# Substitutions in a nanobody against a FeoA-like protein

The starting design is a 123-residue nanobody (VHH) modeled against a ferrous iron transporter FeoA-like domain-containing protein from Gammaproteobacteria.

Target sequence: MNSTIFNDAMTLSSEDLETTHQTAQNLSQAKVNQEYLIKGVVAGDADIENFLFTLGCFKGETITLISILSESYVISIKDARYSIGSDLAQAVLV

Starting design: EVQVVESGGGLVQPGGSLRLSCAASGFNFSSKYYDIAWYRQAPGNQHERVAIITSNGKREYPDSVKGRFTISRDNAKNTGYLQMNSLKSEDTAVYYCARPNRLARIRVDVLYWGQGTQVTVSS

Predicted complex (target, then binder):
Amino acid sequence: MNSTIFNDAMTLSSEDLETTHQTAQNLSQAKVNQEYLIKGVVAGDADIENFLFTLGCFKGETITLISILSESYVISIKDARYSIGSDLAQAVLV
Amino acid sequence: EVQVVESGGGLVQPGGSLRLSCAASGFNFSSKYYDIAWYRQAPGNQHERVAIITSNGKREYPDSVKGRFTISRDNAKNTGYLQMNSLKSEDTAVYYCARPNRLARIRVDVLYWGQGTQVTVSS
């Protein structure tokens, strides 16, 4: 059964929504509900980079981390929502 | 290009019914091998999974909607459905369909969500 992604949902507390002046280096370090401009995609694996490009993760595009559900990152880019793992989130530089 | 699109939301009185649809396209292989799930989020609340149907047809619901909501799927149309009966004001939320896609080349699952469809239960 391929439902493990669906079983790990949770939402960040209001404390995790605090915006700071600190700049995140990649999406895994982003603050929830804060909009970022993508500075680039670096994964060391062309297949991972190409996949992120299919989601619209190009330099200069706006991306938002909506919530963290377990260790899955719920993101919004080009008005589409995805849940991606930490390896993919770390590849998106912001 | 993978797409997930919800439809069927709207304004309904308490006790009413709505049927949501979740159309998908562009997946690497047939959706019959994947689960389909519905989530909802009201303003100020966490995401709540309200239904899941597994690839082999098993259905699960949280107590908050059990007996009122029914998930189903039509694999020929690559579409999932959520029948919502006996709706209450507390069911007001944006409803999202979420569908996994296995990326075999990089050995990860990515959960694709739709844009969401608003359900408002108000007298």

The binder's CDR3 loop lies against a target helix: Leu103 and Val110 meet target Phe51, Arg105 meets target Asp47, and Ile106 meets target Asp47 and Ile48. Tyr112 rests on target Leu55 and Tyr82. Leu111 and framework Trp113 form backbone hydrogen bonds with Ser83 and Arg81 of a target strand, while framework His47 and Tyr96 also hydrogen-bond to that arginine.

Numbering is sequential along each chain, not by an antibody scheme, and residues are the binder's unless assigned to the target. All structures are models, and the effects on binding are estimates that no experiment has checked.

## 1. Position 100

What does Pro100→Tyr in CDR3 do?

Predicted affinity decreases. Proline has no consistent target contact, and the tyrosine variant cannot be placed reliably. Proline's rigid ring may help shape the loop, or tyrosine may be too bulky here.

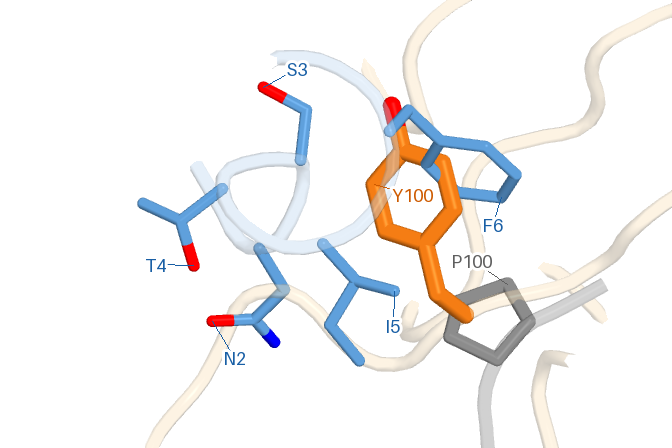
Pro100→Tyr laid onto the earlier pose, with the old side chain gray, the new one orange and target Asn2 through Phe6 blue. The close-ups each come from a single predicted structure, whose polar contacts are dashed; only those that persist from model to model count as bonds in the text.

## 2. Position 106

How does Ile106→Asn in CDR3 fare?

It is predicted to weaken binding. Isoleucine rests against target Asp47 and Ile48, whereas asparagine leaves the binding arrangement uncertain. A polar amide is probably a poor partner for the target's nonpolar Ile48.

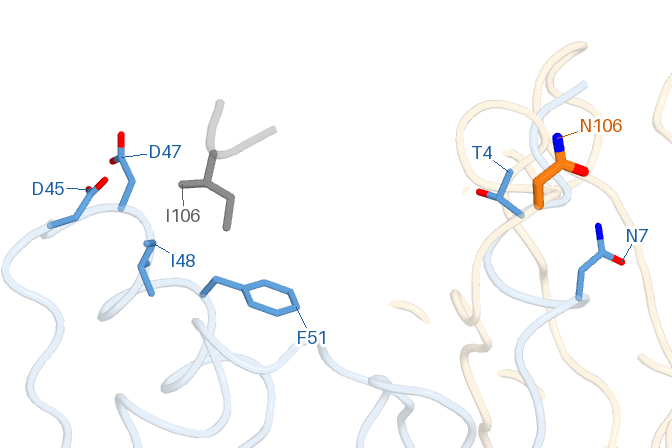
Ile106→Asn laid onto the earlier pose, near target Asp47, Ile48 and Phe51.

## 3. Positions 33 and 109

What follows from Tyr33→Phe in CDR1 with Asp109→Asn in CDR3?

Computed binding goes down. Neither original residue touches the target steadily, and the variant has no dependable pose, so contacts offer no explanation. The loss of a hydroxyl cannot be separated from the loss of a charge.

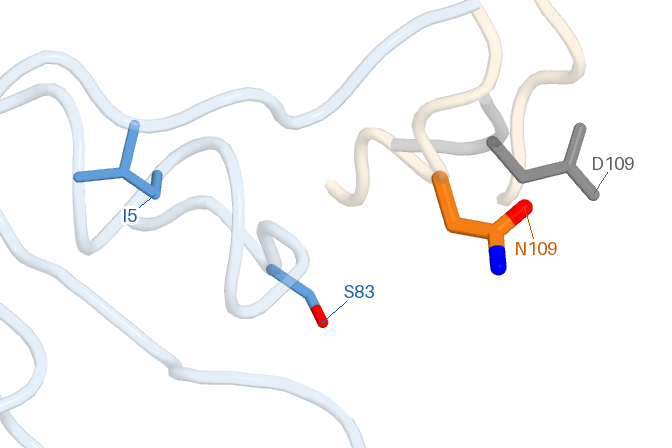
Asp109→Asn with target Ile5 and Ser83.

## 4. Positions 34 and 105

How does the design respond to Tyr34→Lys in CDR1 and Arg105→Tyr in CDR3?

The variant is inferior by the score. Tyr34 has no regular partner, but Arg105 lies against target Asp47. Removing a positive charge beside that acid may be costly, although the new pose is unclear and either substitution could be responsible.

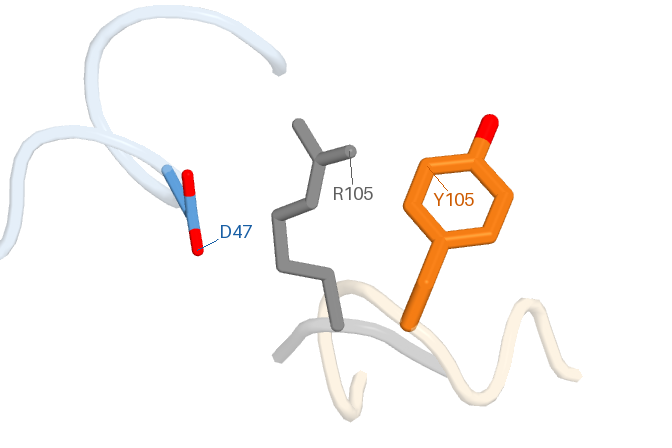
Arg105→Tyr with target Asp47.

## 5. Position 109

What is the effect of reversing a CDR3 charge with Asp109→Lys?

It is predicted to be damaging. Aspartate makes no lasting target contact, and the lysine variant's placement is uncertain, leaving the cause open.

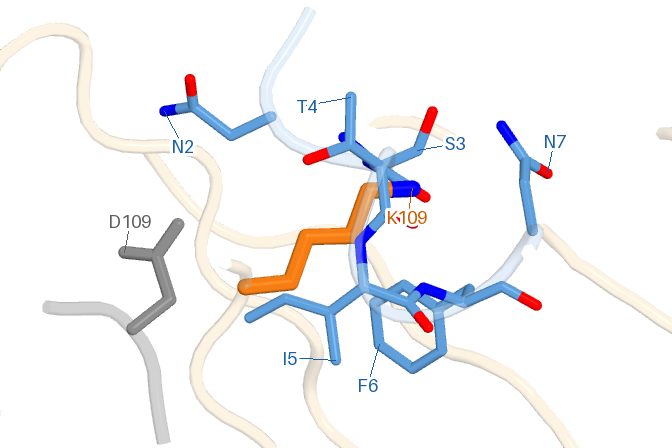
Asp109→Lys laid onto the earlier pose, near target Asn2 through Asn7.

## 6. Position 106

Which way does Ile106→Asp move the prediction?

Computed binding goes down, and the starting design remains the running best. Isoleucine's packing against target Asp47 and Ile48 gives way to an unresolved pose. A carboxylate would plausibly repel the first and offer little nonpolar surface to the second.

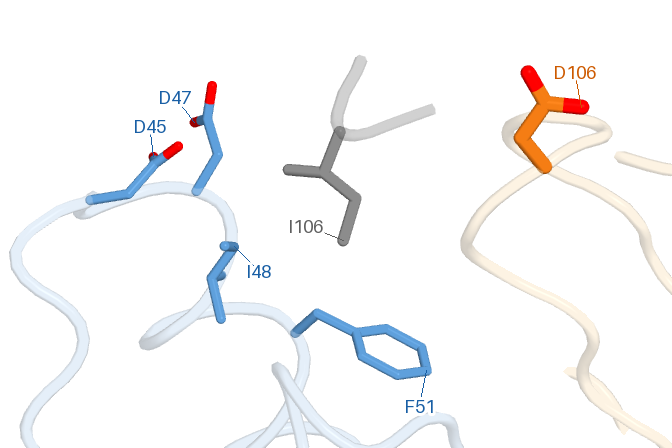
Ile106→Asp laid onto the earlier pose, near target Asp45, Asp47, Ile48 and Phe51.

## 7. Position 29

What comes of adding a hydroxyl in CDR1 through Phe29→Tyr?

Predicted affinity increases, and this variant becomes the running best. Neither ring contacts the target consistently, so the interface does not explain the gain. An indirect effect on loop shape is possible.

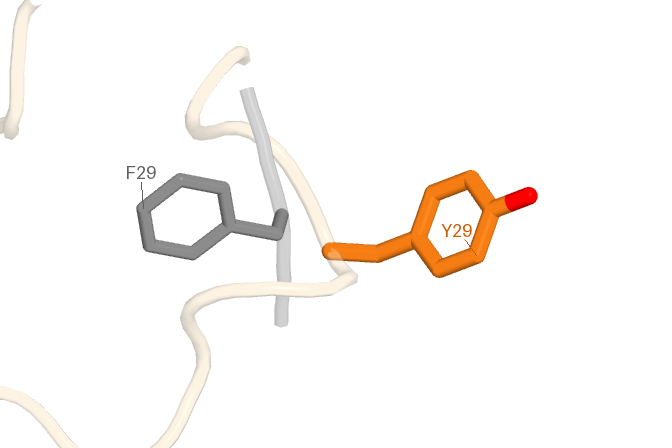
Phe29→Tyr, with no target residue near enough to be drawn.

## 8. Positions 103 and 111

How do Leu103→Phe and Leu111→Asp perform together in CDR3?

They are predicted to weaken binding greatly. Leu103 rests on target Phe51, while Leu111 lies against target Ser83 and pairs with its backbone. The variant cannot be positioned with confidence, and the larger ring, the new charge or both could be the cause.

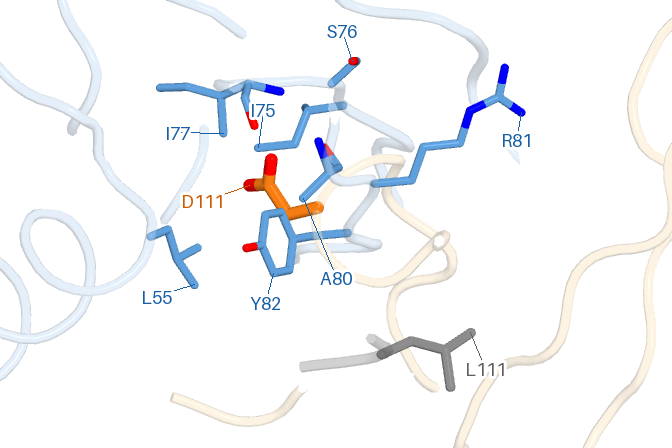
Leu111→Asp laid onto the earlier pose, near target residues including Leu55, Arg81 and Tyr82.

## 9. Position 111

What does Leu111→Asp do alone?

Predicted affinity decreases sharply. Leucine's backbone bond and packing with target Ser83 are replaced by an ill-defined pose. Aspartate thus suffices for a large loss in this background, perhaps because a charge is hard to accommodate where this loop meets the strand.

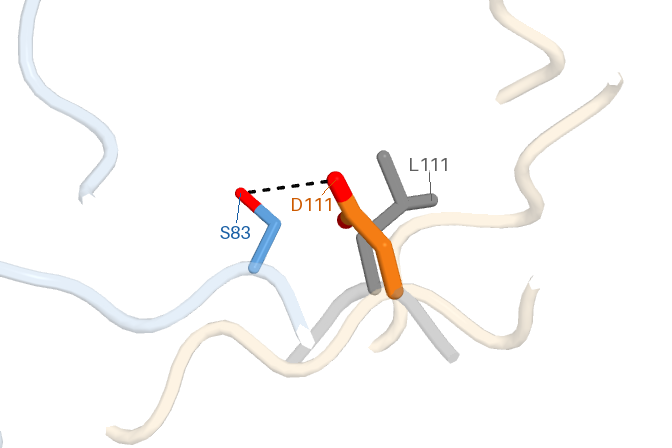
Leu111→Asp with target Ser83.

## 10. Position 106

How does Ile106→Leu compare with the running best?

It is superior by the score and is carried forward with Tyr29. Leucine touches the same target residues as isoleucine, Asp47 and Ile48. Unlike asparagine and aspartate, it keeps the site nonpolar, and branching farther from the backbone may fit the helix better.

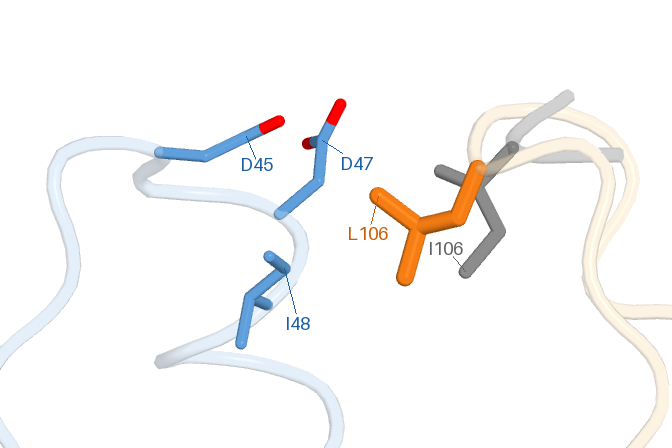
Ile106→Leu with the old binder laid onto the new pose, near target Asp45, Asp47 and Ile48.

## 11. Positions 35 and 105

What happens with Asp35→Leu in CDR1 and Arg105→Lys in CDR3?

Computed binding goes down. In the running best, Asp35 touches target Phe6 and Arg105 forms a salt bridge with target Asp47. Leu35 loses the former contact, while Lys105 keeps the bridge and lies against the acid. Either the lost contact or lysine's different geometry might account for the decline.

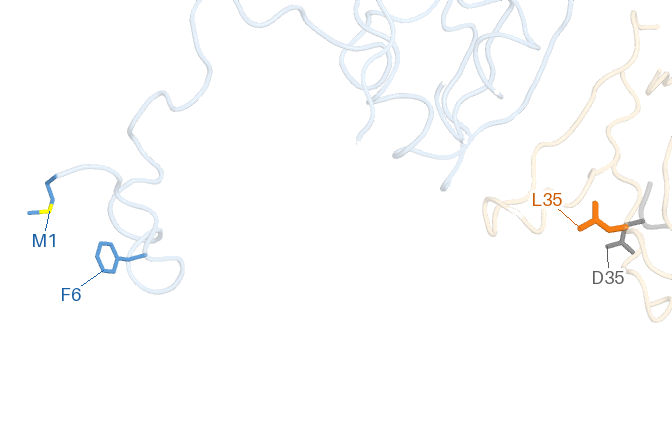
Asp35→Leu with target Met1 and Phe6.

## 12. Position 100

What is predicted for Pro100→Trp?

It is predicted to be severely damaging. Proline now rests against target Phe6, and the tryptophan variant finds no convincing placement. The large indole may crowd this spot or distort the base of CDR3.

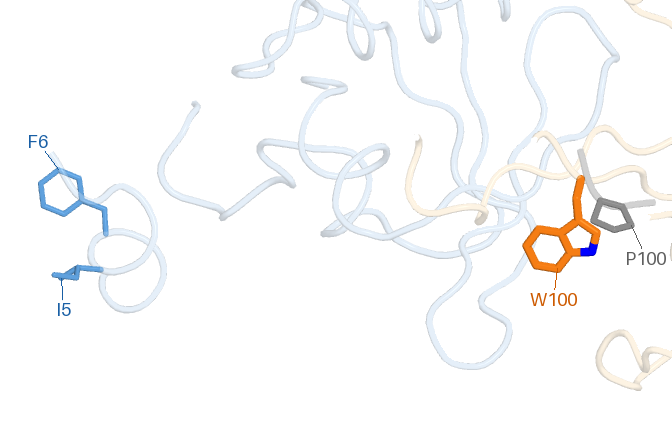
Pro100→Trp with target Ile5 and Phe6.

## 13. Position 109

How does Asp109→Asn fare by itself?

The variant is far inferior by the score. Aspartate touches target Ile5 in the running best, and asparagine leaves the pose in doubt. The two are similar in size, so charge or hydrogen bonding may matter to this loop arrangement, but the contact does not show how.

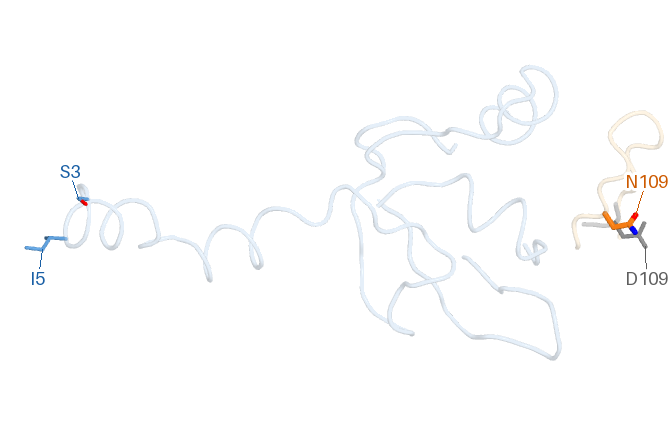
Asp109→Asn with target Ser3 and Ile5.

## 14. Positions 106 and 112

What results from Leu106→Phe and Tyr112→Met in CDR3?

Predicted affinity decreases steeply. Leu106 meets target Asp47 and Ile48, and Tyr112 meets target Tyr82, but the variant yields no trustworthy complex. Phenylalanine may overfill the helix site, and methionine gives up an aromatic pairing. Their separate effects are unknown.

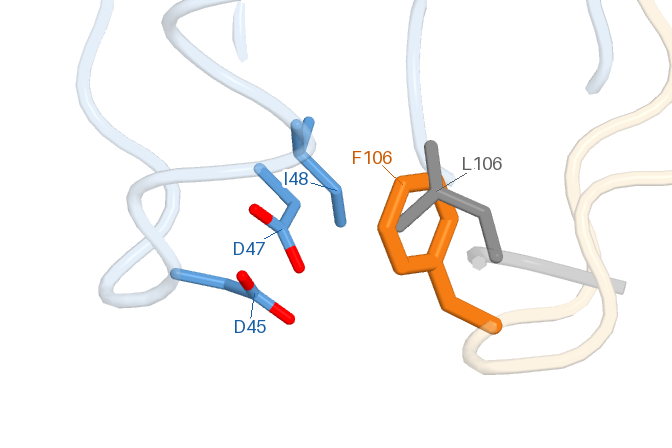
Leu106→Phe with target Asp45, Asp47 and Ile48.

## 15. Positions 100 and 111

What does combining Pro100→Lys with Leu111→Asp do?

The pair is predicted to strengthen binding, and both join the running best. Previously, Pro100 touches target Phe6, and Leu111 touches target Ile5, Phe6 and Ser83. Now Lys100 has no steady partner, while Asp111 keeps only the serine, retaining the packing and backbone bond and adding another hydrogen bond.

The pose shifts, separating Leu106 from target Ile48 and Val110 from target Tyr82 and Ile84. The shift may let aspartate's carboxylate work as a hydrogen-bond acceptor. Since this design differs from variant 9 at both 100 and 106, no single substitution can take the credit.

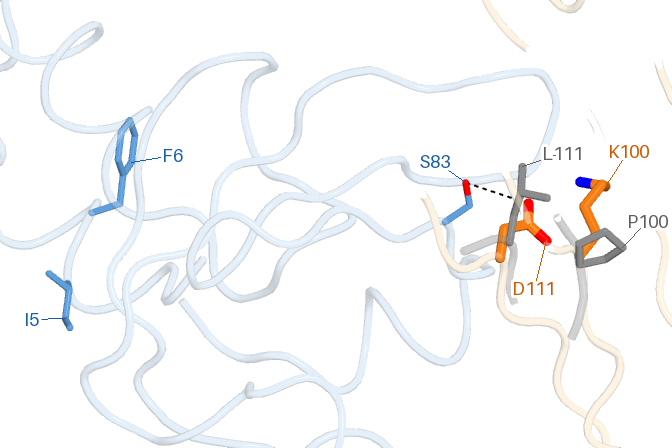
Leu111→Asp and Pro100→Lys with target Ile5, Phe6 and Ser83.

## 16. Positions 111 and 112

How do Asp111→Ser and Tyr112→Arg affect the design?

Computed binding goes down substantially. Serine keeps the backbone bond and packing with target Ser83 but lacks aspartate's extra hydrogen bond. Arginine still touches target Tyr82, though without an aromatic ring.

Elsewhere, His47 loses its hydrogen bond to target Arg81, while Val110 gains contact with target Ile84 and Trp113 with target Ser83. The lost bonds and ring may outweigh the new packing, but neither substitution is isolated.

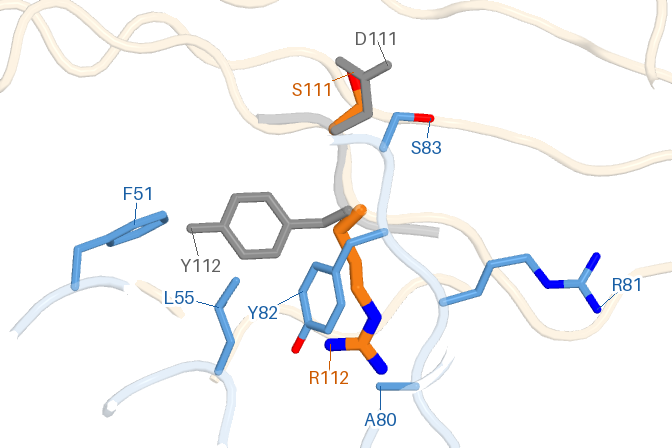
Asp111→Ser and Tyr112→Arg with target Phe51, Leu55 and Ala80 through Ser83.

## 17. Position 109

What does Asp109→Asn do in the current running best?

It is predicted to be advantageous and is kept. Both residues only graze target Ser83, Ile84, Gly85 and Leu88, so contacts do not explain the contrast with variants 3 and 13. Possibly the loop favors one negative charge in this stretch, which Asp111 now supplies.

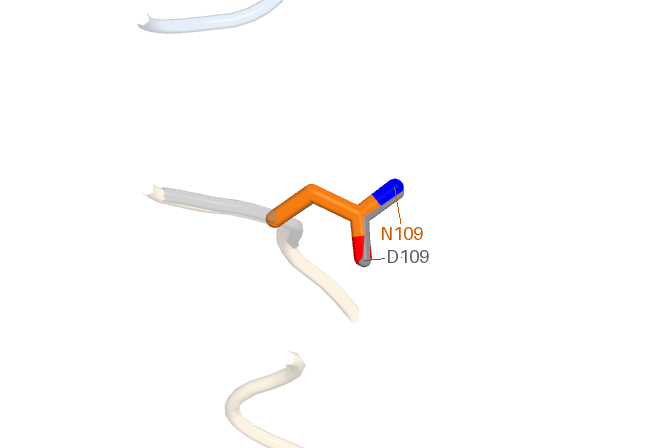
Asp109→Asn, with no target residue near enough to be drawn.

## 18. Positions 104 and 108

Where do Ala104→Arg and Val108→Ile in CDR3 leave the prediction?

Predicted affinity decreases greatly. Position 104 has no stable target contact in either form. Ile108 keeps valine's contact with target Leu88 and also reaches target Phe51, and Asn109 gains a backbone bond with target Gly85. However, Leu106 loses its contact with target Phe51. Isoleucine may displace it, or arginine may disturb the loop.

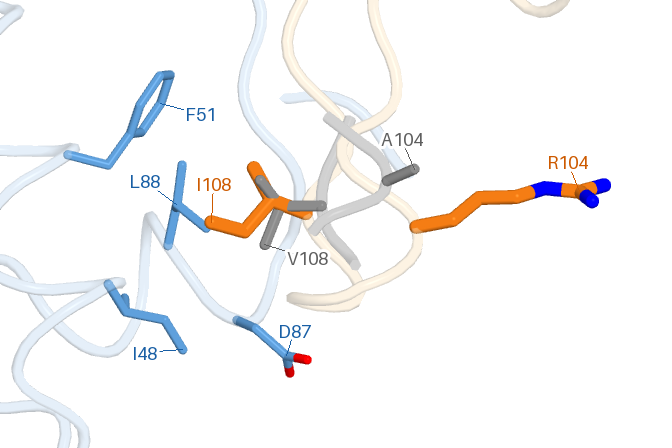
Val108→Ile and Ala104→Arg with target Ile48, Phe51, Asp87 and Leu88.

## 19. Position 105

What is the effect of Arg105→Asn?

It is predicted to weaken binding severely. Arginine's salt bridge with target Asp47 disappears, and the shorter, neutral asparagine finds no regular partner. Packing against target Ser83 also passes from Asp111 to Trp113. The missing charge pair is the likeliest cause.

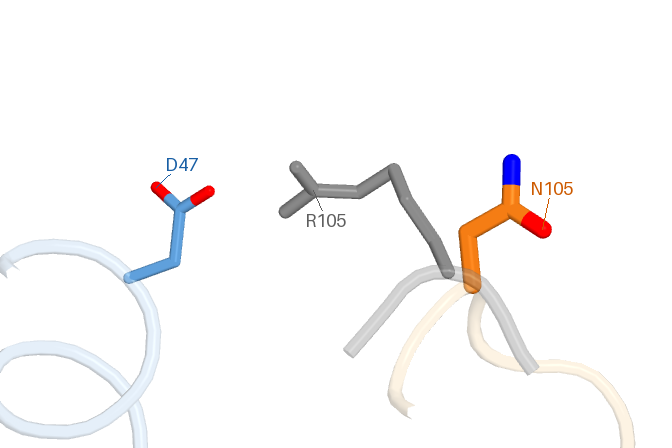
Arg105→Asn with target Asp47.

## The resulting design

Variant 17 is the best overall and is far superior to the start by the score, with a confidently modeled interface. It carries Phe29→Tyr, Pro100→Lys, Ile106→Leu, Asp109→Asn and Leu111→Asp.

Final sequence: EVQVVESGGGLVQPGGSLRLSCAASGFNYSSKYYDIAWYRQAPGNQHERVAIITSNGKREYPDSVKGRFTISRDNAKNTGYLQMNSLKSEDTAVYYCARKNRLARLRVNVDYWGQGTQVTVSS

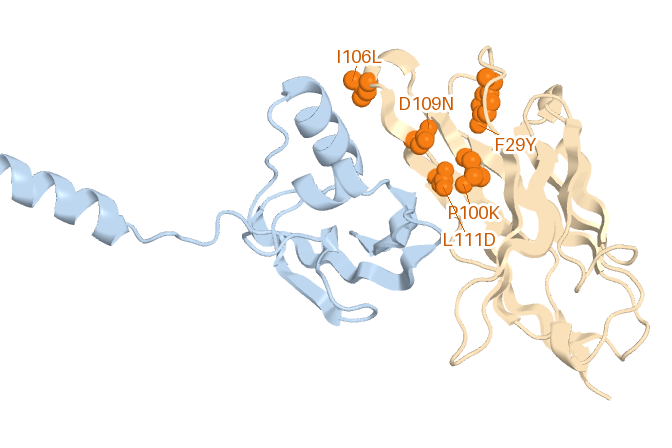
The whole final complex, with the target pale blue, the binder pale orange and side chains that differ from the start as orange spheres.

## What this target wants from a binder

On the target's helices, the predictions favor a long positive side chain beside moderately sized nonpolar ones. Arg105 pairs with target Asp47. Leu103, Leu106 and Val110 gather around target Phe51, and Val108 covers target Leu88.

Along the target's strands, the models favor backbone pairing supported by polar and aromatic side chains. Asp111 bonds to target Ser83, and Tyr112 rests on target Tyr82. The unvaried framework supplies much of the rest: Trp113 lies against target Leu69, Val74, Arg81 and Tyr82, Tyr39 touches target Leu69, His47 and Tyr96 bond to target Arg81, and Gln115 bonds to the backbone of target Asp79.

The predictions disfavor asparagine or aspartate at 106, large aromatics at 100 and loss of the positive charge at 105. They favor Asp111 and Asn109 only in the background containing Lys100 and Leu106, so neither should be assumed to transfer to another loop on its own.